An isoleucine on a β-strand lies at the heart of this site, with neighbouring strands, short loops and a helix around it. The target is a bacterial STAS domain-containing protein, possibly just one domain of it, and the binder is a nanobody of 116 residues.

Target sequence: MGGGRKFQACIFREAQKEMNFLVERKGNFLVIIYNSEFIADDTSEIKRSVYDNFDVKEVILDISGVKLVSTPSLGALLSIHKHCIQYDKKLTLVGLSPYIKEIFALTKLVRVFNIKESVEEVLNEAKNESIDSESKKS

Starting nanobody: QVQLVESGGGLVQPRGSLRLSCAASGFLSLFFEVSWYRQAPGKEREMVSTINFLRNSTNYSDSVKGRFTISRDNAKNTVYLHMNSLKPEDTAVYYCNAKRGSLNPWGQGTQVTVSS

Here is the predicted structure of the unmutated complex.
């Protein structure tokens, strides 16, 4: 009788402590890796991470774990985008599944977001640009 | 593309120690978790230890608790498995695995042999 409620309360408290994303600084980039099949309702923590790293002008958001998007999901992504614009930061989305790419094409969200394939692609492109500039200067 | 390479395996006496390394060609710190698995001849691959980067937590199978320790060195882009008090039943090929979204690379494995 009472054990079920006690058990559910414990599970609920532990779930509230779990974060659904990693944040790492890599050179001039803030890299955010989202670890859930659905994105919504946790954008304030992501926005806080972006704000707390105010000196970093490039943000990569990896949603390769996301399998389903809904209107709240698109709203969450647009809210993060608007937050980045507000603080003069460039947001790059990576890891979109073929399904999500199709949704973005049909809704014309490809015009709103800068989209690349992976974190590694973005970071390698920046590294290669730095190497090329250094070679030309010598 | 992230590639994982294990190293540090070899032949060791019982009660001996080894340190396995899992080095990544990309940024290992961008994965949610890294795990060590092992597969003995004729047996299924089994989990040995996991380090979760989201929770900053570690987990161990019952057969290795208190003897093995998983750790990371982000500067070297490497995860380690420190194996102490080795037993003949620890003999296996040890594999490193990492997970990030849909990305789930495996290494090629490193042989650990514990002889009498």
């Amino acid at each position: 009788m009472g054990g079920g409620r006690k058990f559910q309360a414990c599970i609920f408290r532990e779930a509230q402590k779990e974060m659904n994303f990693l944040v790492e600084r890599k050179g001039n980039f803030l890299v955010i890796i989202y670890n859930s099949e659905f994105i919504a309702d946790d954008t304030s923590e992501i926005k806080r991470s972006v704000y707390d790293n105010f000196d970093v002008k490039e943000v990569i958001l990896d949603i390769s774990g996301v399998k389903l998007v809904s209107t709240p999901s698109l709203g969450a992504l647009l809210s993060i985008h608007k937050h980045c614009i507000q603080y003069d930061k460039k947001l790059t989305l990576v890891g979109l599944s073929p399904y999500i790419k199709e949704i973005f094409a049909l809704t014309k969200l490809v015009r709103v977001f800068n989209i690349k394939e992976s974190v590694e692609e973005v970071l390698n492109e920046a590294k290669n640009e730095s190497i090329d500039s250094e070679s030309k200067k010598s | 593309q992230v590639q994982l390479v294990e190293s540090g395996g070899g032949l060791v006496q019982p009660r001996g120690s080894l340190r396995l390394s899992c080095a990544a060609s990309g940024f290992l710190s961008l994965f949610f978790e890294v795990s060590w698995y092992r597969q003995a001849p004729g047996k299924e691959r089994e989990m040995v230890s996991t380090i979760n980067f989201l929770r900053n937590s570690t987990n161990y199978s019952d057969s290795v608790k208190g003897r093995f320790t998983i750790s990371r060195d982000n500067a070297k882009n490497t995860v380690y498995l420190h194996m102490n008090s080795l037993k003949p039943e620890d003999t296996a090929v040890y594999y490193c695995n990492a997970k990030r979204g849909s990305l789930n690379p495996w290494g090629q494995g490193t042989q650990v042999t514990v002889s009498s």

Residues are numbered sequentially along each chain, not by an antibody scheme. Every structure and every verdict here comes from computation, and no affinity has been measured. Each mutant is built on, and compared with, the best design so far, called the baseline.

The first mutant combines F32S in CDR1 with L54A in CDR2. The binder's F32 rests against the target's L22, I33, Y34 and N35, and its L54 against L22 and N35. This variant is predicted to be a far worse binder than the baseline. No reliable bound arrangement emerges. Shrinking both side chains probably strips away nonpolar cover from L22, though neither mutation can be blamed individually.

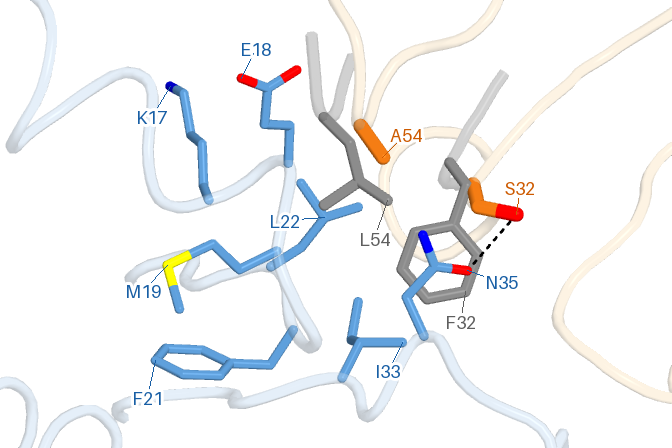
F32S and L54A near the target's L22, I33 and N35, with old side chains in gray, new ones in orange and target residues in blue. Each close-up shows one of several predicted models, with close polar atoms joined by dashes; only those that persist from model to model count as bonds in the text.

In CDR3, R100K is paired with S102T. The binder's R100 lies on the target's I33 and forms a salt bridge with E120, while S102 only grazes the target's S64 and G65. Once these mutations are made, the predicted interaction is severely undermined. The model cannot place the nanobody with confidence. Lysine keeps the charge but lacks arginine's reach and flat guanidinium group, which may matter, although the threonine could also be responsible.

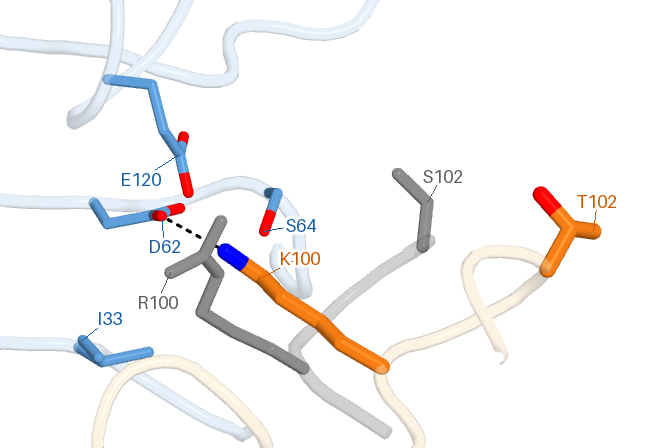
R100K and S102T with the target's I33, D62, S64 and E120.

F53N changes a CDR2 phenylalanine that only brushes the target's L22. It renders the binder more potent in the prediction, and becomes the baseline. The asparagine is just as marginal against L22, so direct contacts do not explain the gain. One possibility is that a small polar residue suits this loop better than a largely unused aromatic ring.

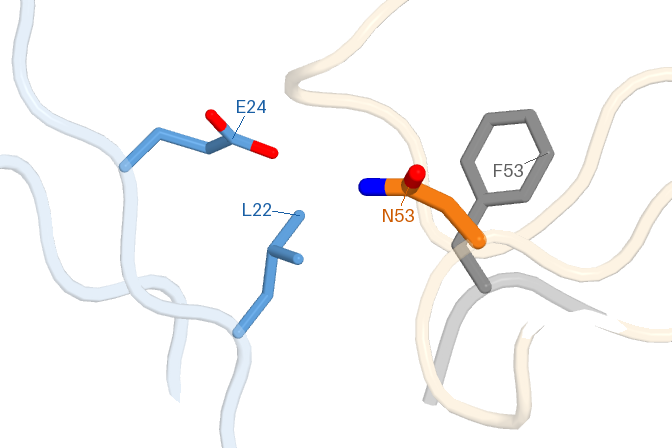
F53N beside the target's L22 and E24.

F27I and R100I come next. The binder's F27, in CDR1, leans on the target's K26 and L123, and R100 still spans I33 and E120. Incorporating the pair is expected to reduce affinity sharply. There is no trustworthy complex to inspect. Isoleucine cannot form the salt bridge to E120, a plausible cause, but the change at position 27 may contribute.

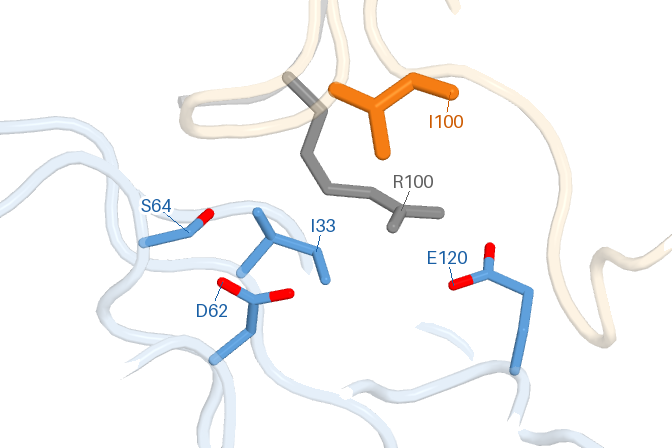
R100I, laid onto the earlier design's pose, with the target's I33, D62, S64 and E120.

The next mutant introduces two lysines, G26K and L54K. The binder's G26 has no steady contact, and L54 in this baseline sits against the target's F21. The variant is modelled as a worse binder than the baseline. The new lysine at 26 and the binder's F27 both reach the target's E120, while K54 lies along M19 and L22 and hydrogen-bonds to the backbone of F21. Putting a charge beside nonpolar residues may cost more than these contacts repay, but the two mutations are not separated.

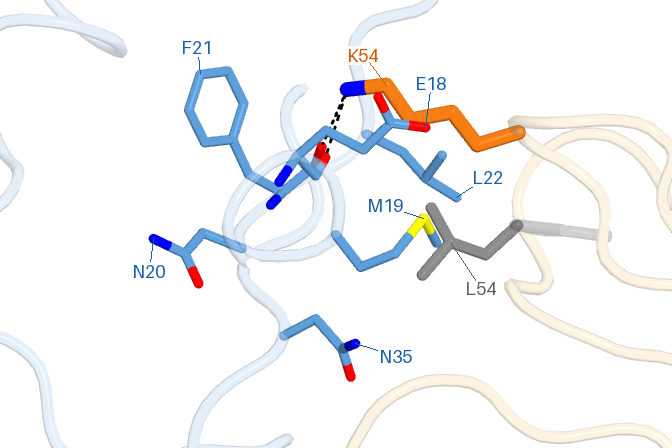
L54K among the target's M19, N20, F21 and L22.

N53G removes the binder's asparagine side chain, which makes only glancing contact with the target's L22. With this mutation made, the computed interaction is greatly weakened. No convincing docked structure remains. So slight a contact cannot account for that, and glycine may instead make CDR2 too flexible or alter its shape.

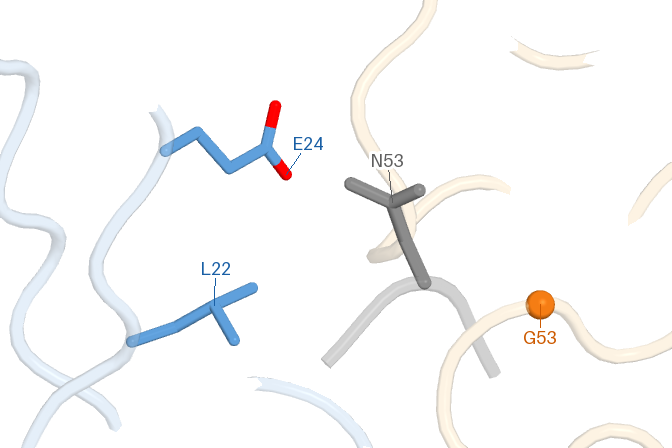
N53G beside the target's L22 and E24.

L30Y is tried together with L54G. The binder's L30, in CDR1, nestles among the target's E24, K26 and V31, and L54 touches F21. The pair renders the binder far less potent, by prediction. Its position on the target becomes uncertain. Tyrosine may crowd the space around V31, and glycine gives up the packing on F21, so either could be the cause.

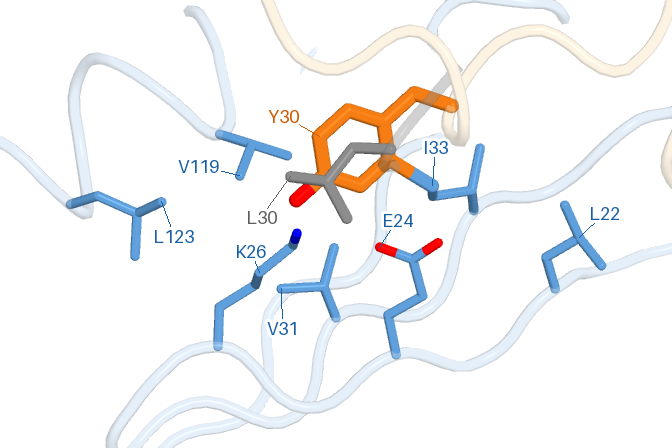
L30Y with the target's E24, K26, V31, I33 and L123.

G26S and R100H change a binder glycine with no lasting contact and the arginine that meets the target's I33 and E120. Incorporating them is predicted to lower affinity greatly. The model settles on no dependable binding mode. Histidine is shorter than arginine and mostly uncharged at neutral pH, so losing the salt bridge is a reasonable suspicion, though this mutant cannot exclude an effect of the serine.

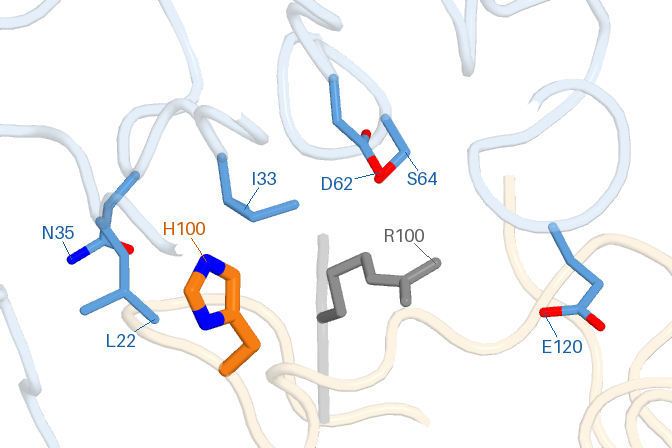
R100H with the target's I33, D62, S64 and E120.

S29D alters a CDR1 serine that hydrogen-bonds to the target's K26. This variant is a better predicted binder than the baseline, and is carried forward alongside F53N. The aspartate forms a salt bridge with K26, and elsewhere the binder's S102 gains a hydrogen bond to the backbone of the target's S64. D29 also sits near the like-charged E24 of the target, but attraction to the lysine appears to outweigh that repulsion.

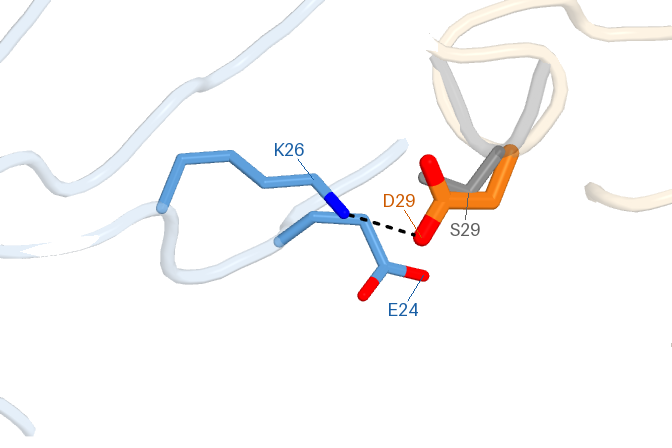
S29D with the target's E24 and K26.

L30Y now appears alone. In the current baseline, the binder's L30 contacts the target's I33 as well as E24, K26 and V31. Once tyrosine is in place, the modelled interaction is badly undermined. No credible complex is found. This mutation is therefore damaging without L54G, probably because a rigid ring with a hydroxyl fits poorly where leucine sits.

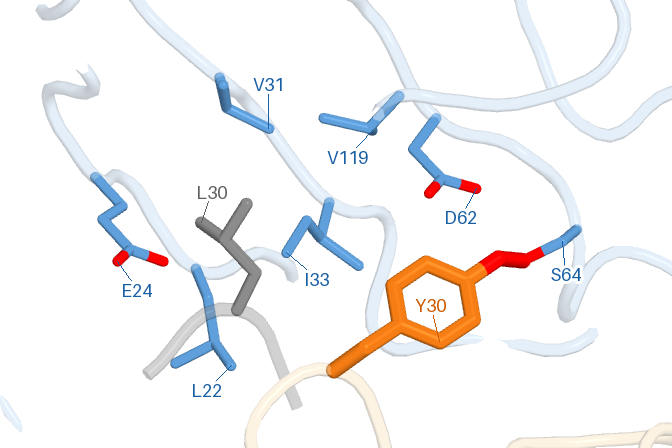
L30Y with the target's L22, E24, V31, I33 and V119.

R100H is also tested alone, replacing the binder's link to the target's I33 and E120. It leaves the binder much less potent in the calculation. Again the nanobody cannot be placed reliably. Here the loss belongs to position 100 itself, which supports the inference that a long, positively charged side chain is needed to lie across I33 and reach E120.

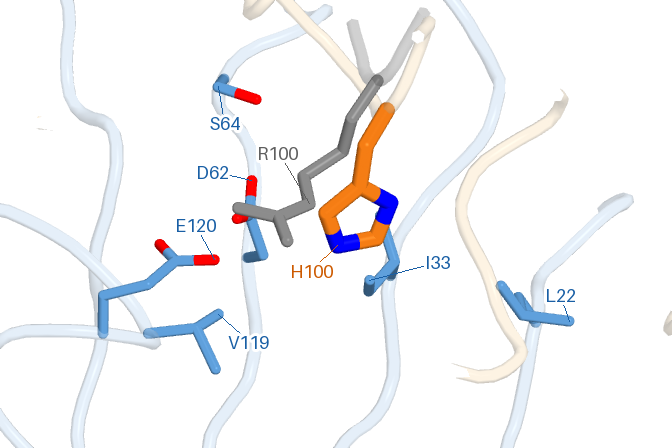
R100H, laid onto the earlier design's pose, with the target's L22, I33, V119 and E120.

L30F puts a ring without a hydroxyl in place of the binder leucine that touches the target's E24, K26, V31 and I33. Incorporating it is expected to cut affinity substantially. F30 keeps those neighbours and extends to the target's V119 and L123. The binder's F32 picks up Y34 and its L54 picks up M19, but its framework residue V2 loses E120. Taken with L30Y, this suggests that an aromatic ring is too bulky here and shifts the binder, so a wider footprint need not mean a better fit.

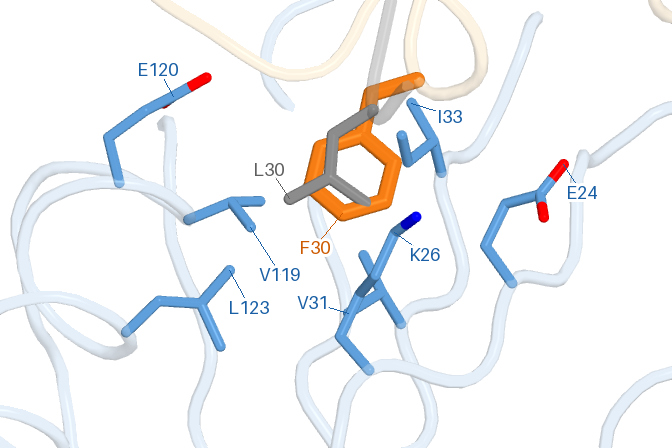
L30F with the target's E24, K26, V31, I33, V119 and L123.

L54Y enlarges the CDR2 leucine, which now rests on the target's F21 and L22. The variant is computed to be a worse binder than the baseline. Y54 contacts the target's N20 instead, and the binder's F32 gains a contact with Y34. The ring seems unable to occupy leucine's place, trading nonpolar partners for a polar one.

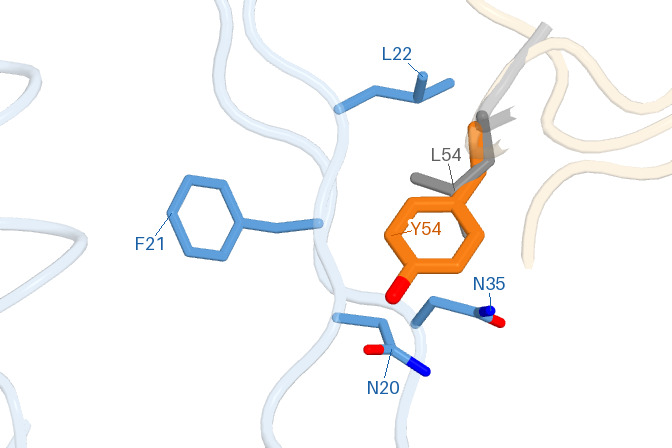
L54Y with the target's N20, F21, L22 and N35.

F27W and S102Y enlarge residues in CDR1 and CDR3. The binder's F27 touches the target's K26 and L123, and S102 hydrogen-bonds to the backbone of S64 through both its main chain and its side chain. With both mutations made, the predicted interaction is about as strong as before, and the baseline stays. W27 adds the target's E120 and N124, while Y102 lies against S64 without the hydrogen bonds. The binder's F32, N53 and L54 also gain packing on Y34, L22 and M19, respectively. Both positions may tolerate bulk, or a gain at one may offset a loss at the other.

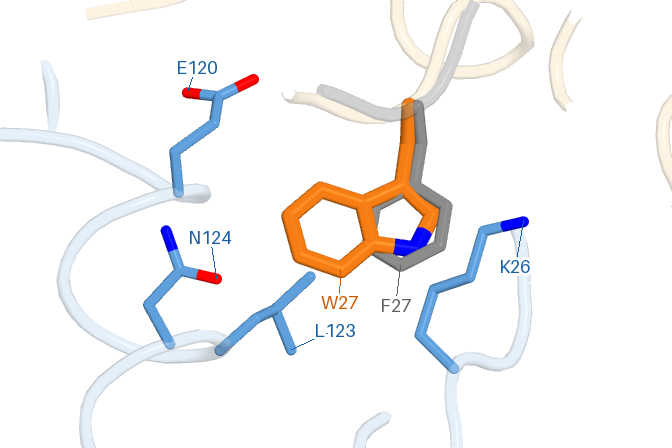
F27W with the target's K26, E120, L123 and N124.

F27L and F32I replace two CDR1 rings with aliphatic side chains. The binder's F27 meets the target's K26 and L123, and F32 meets L22, I33 and N35. Together they render the binder more potent in the model, and this mutant becomes the baseline. L27 keeps only K26, while I32 retains the phenylalanine's partners. The binder's N53 settles against L22, and S102 loses its side-chain hydrogen bond to S64. Smaller nonpolar residues may let the loops seat more comfortably, but the credit cannot be divided between the mutations.

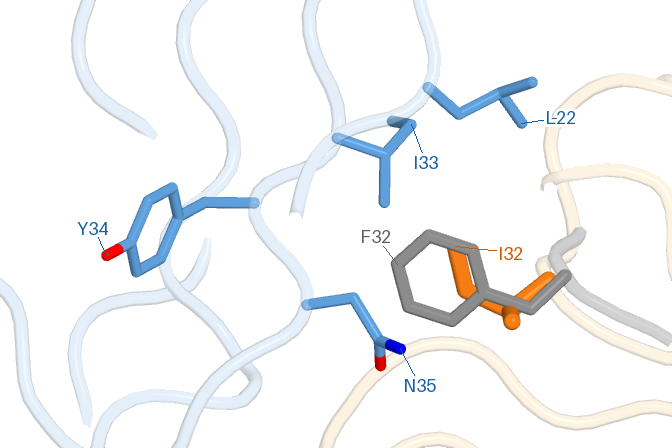
F32I with the target's L22, I33, Y34 and N35.

L54F replaces the binder leucine lying on the target's F21 and L22. Incorporating it is predicted to reduce affinity by a large margin. F54 touches M19, N20 and F21 but leaves L22, while the binder's I32 loses I33 and its N53 loses L22. As with tyrosine, the ring seems to be displaced toward N20, and here it apparently loosens the neighbouring contacts too.

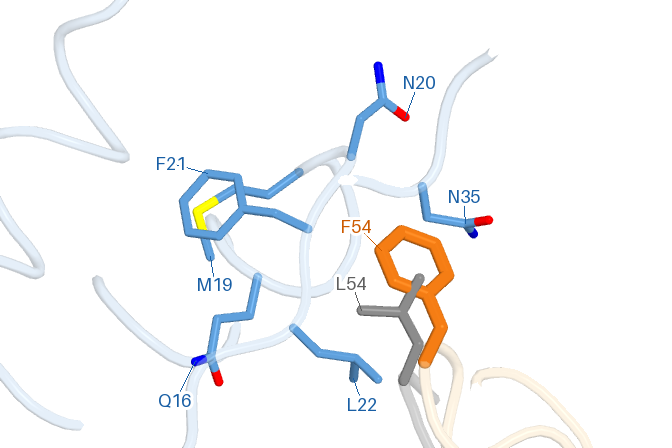
L54F with the target's M19, N20, F21 and L22.

The best design overall carries F27L, S29D, F32I and F53N. It is predicted to bind far better than the starting nanobody, with a confidently modelled interface.

Final nanobody: QVQLVESGGGLVQPRGSLRLSCAASGLLDLFIEVSWYRQAPGKEREMVSTINNLRNSTNYSDSVKGRFTISRDNAKNTVYLHMNSLKPEDTAVYYCNAKRGSLNPWGQGTQVTVSS

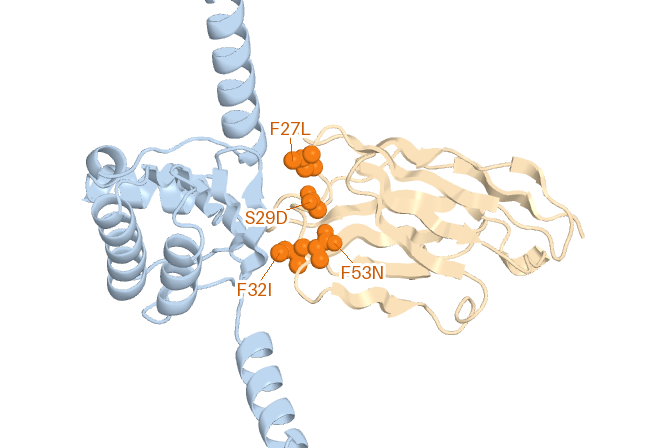
The whole final complex, with the target in pale blue, the binder in pale orange and side chains that differ from the start as orange spheres.

For this target, the predictions favor medium-sized aliphatic side chains over the strand surface formed by F21, L22, V31 and I33. In the binder, that means leucine at 30 against V31, isoleucine at 32 against L22 and I33, and leucine at 54 against F21 and L22. Leucine at 27 and isoleucine at 32 are supported only as a pair. Charged partners flank this packing: arginine at 100 crosses the target's I33 to reach E120, and aspartate at 29 pairs with the target's K26. Asparagine is preferred at 53, while serine at 102 keeps a main-chain hydrogen bond with the target's S64.

The predictions argue against aromatic rings at binder positions 30 and 54, glycine at 53, and giving up the arginine at 100. Every mutant that replaces R100 fares far worse, although only histidine is tested alone. Mutants with very small residues or lysine at 54 also lose ground, always in company with another mutation. Throughout, the models favor a close fit and matched charges over a larger area of contact.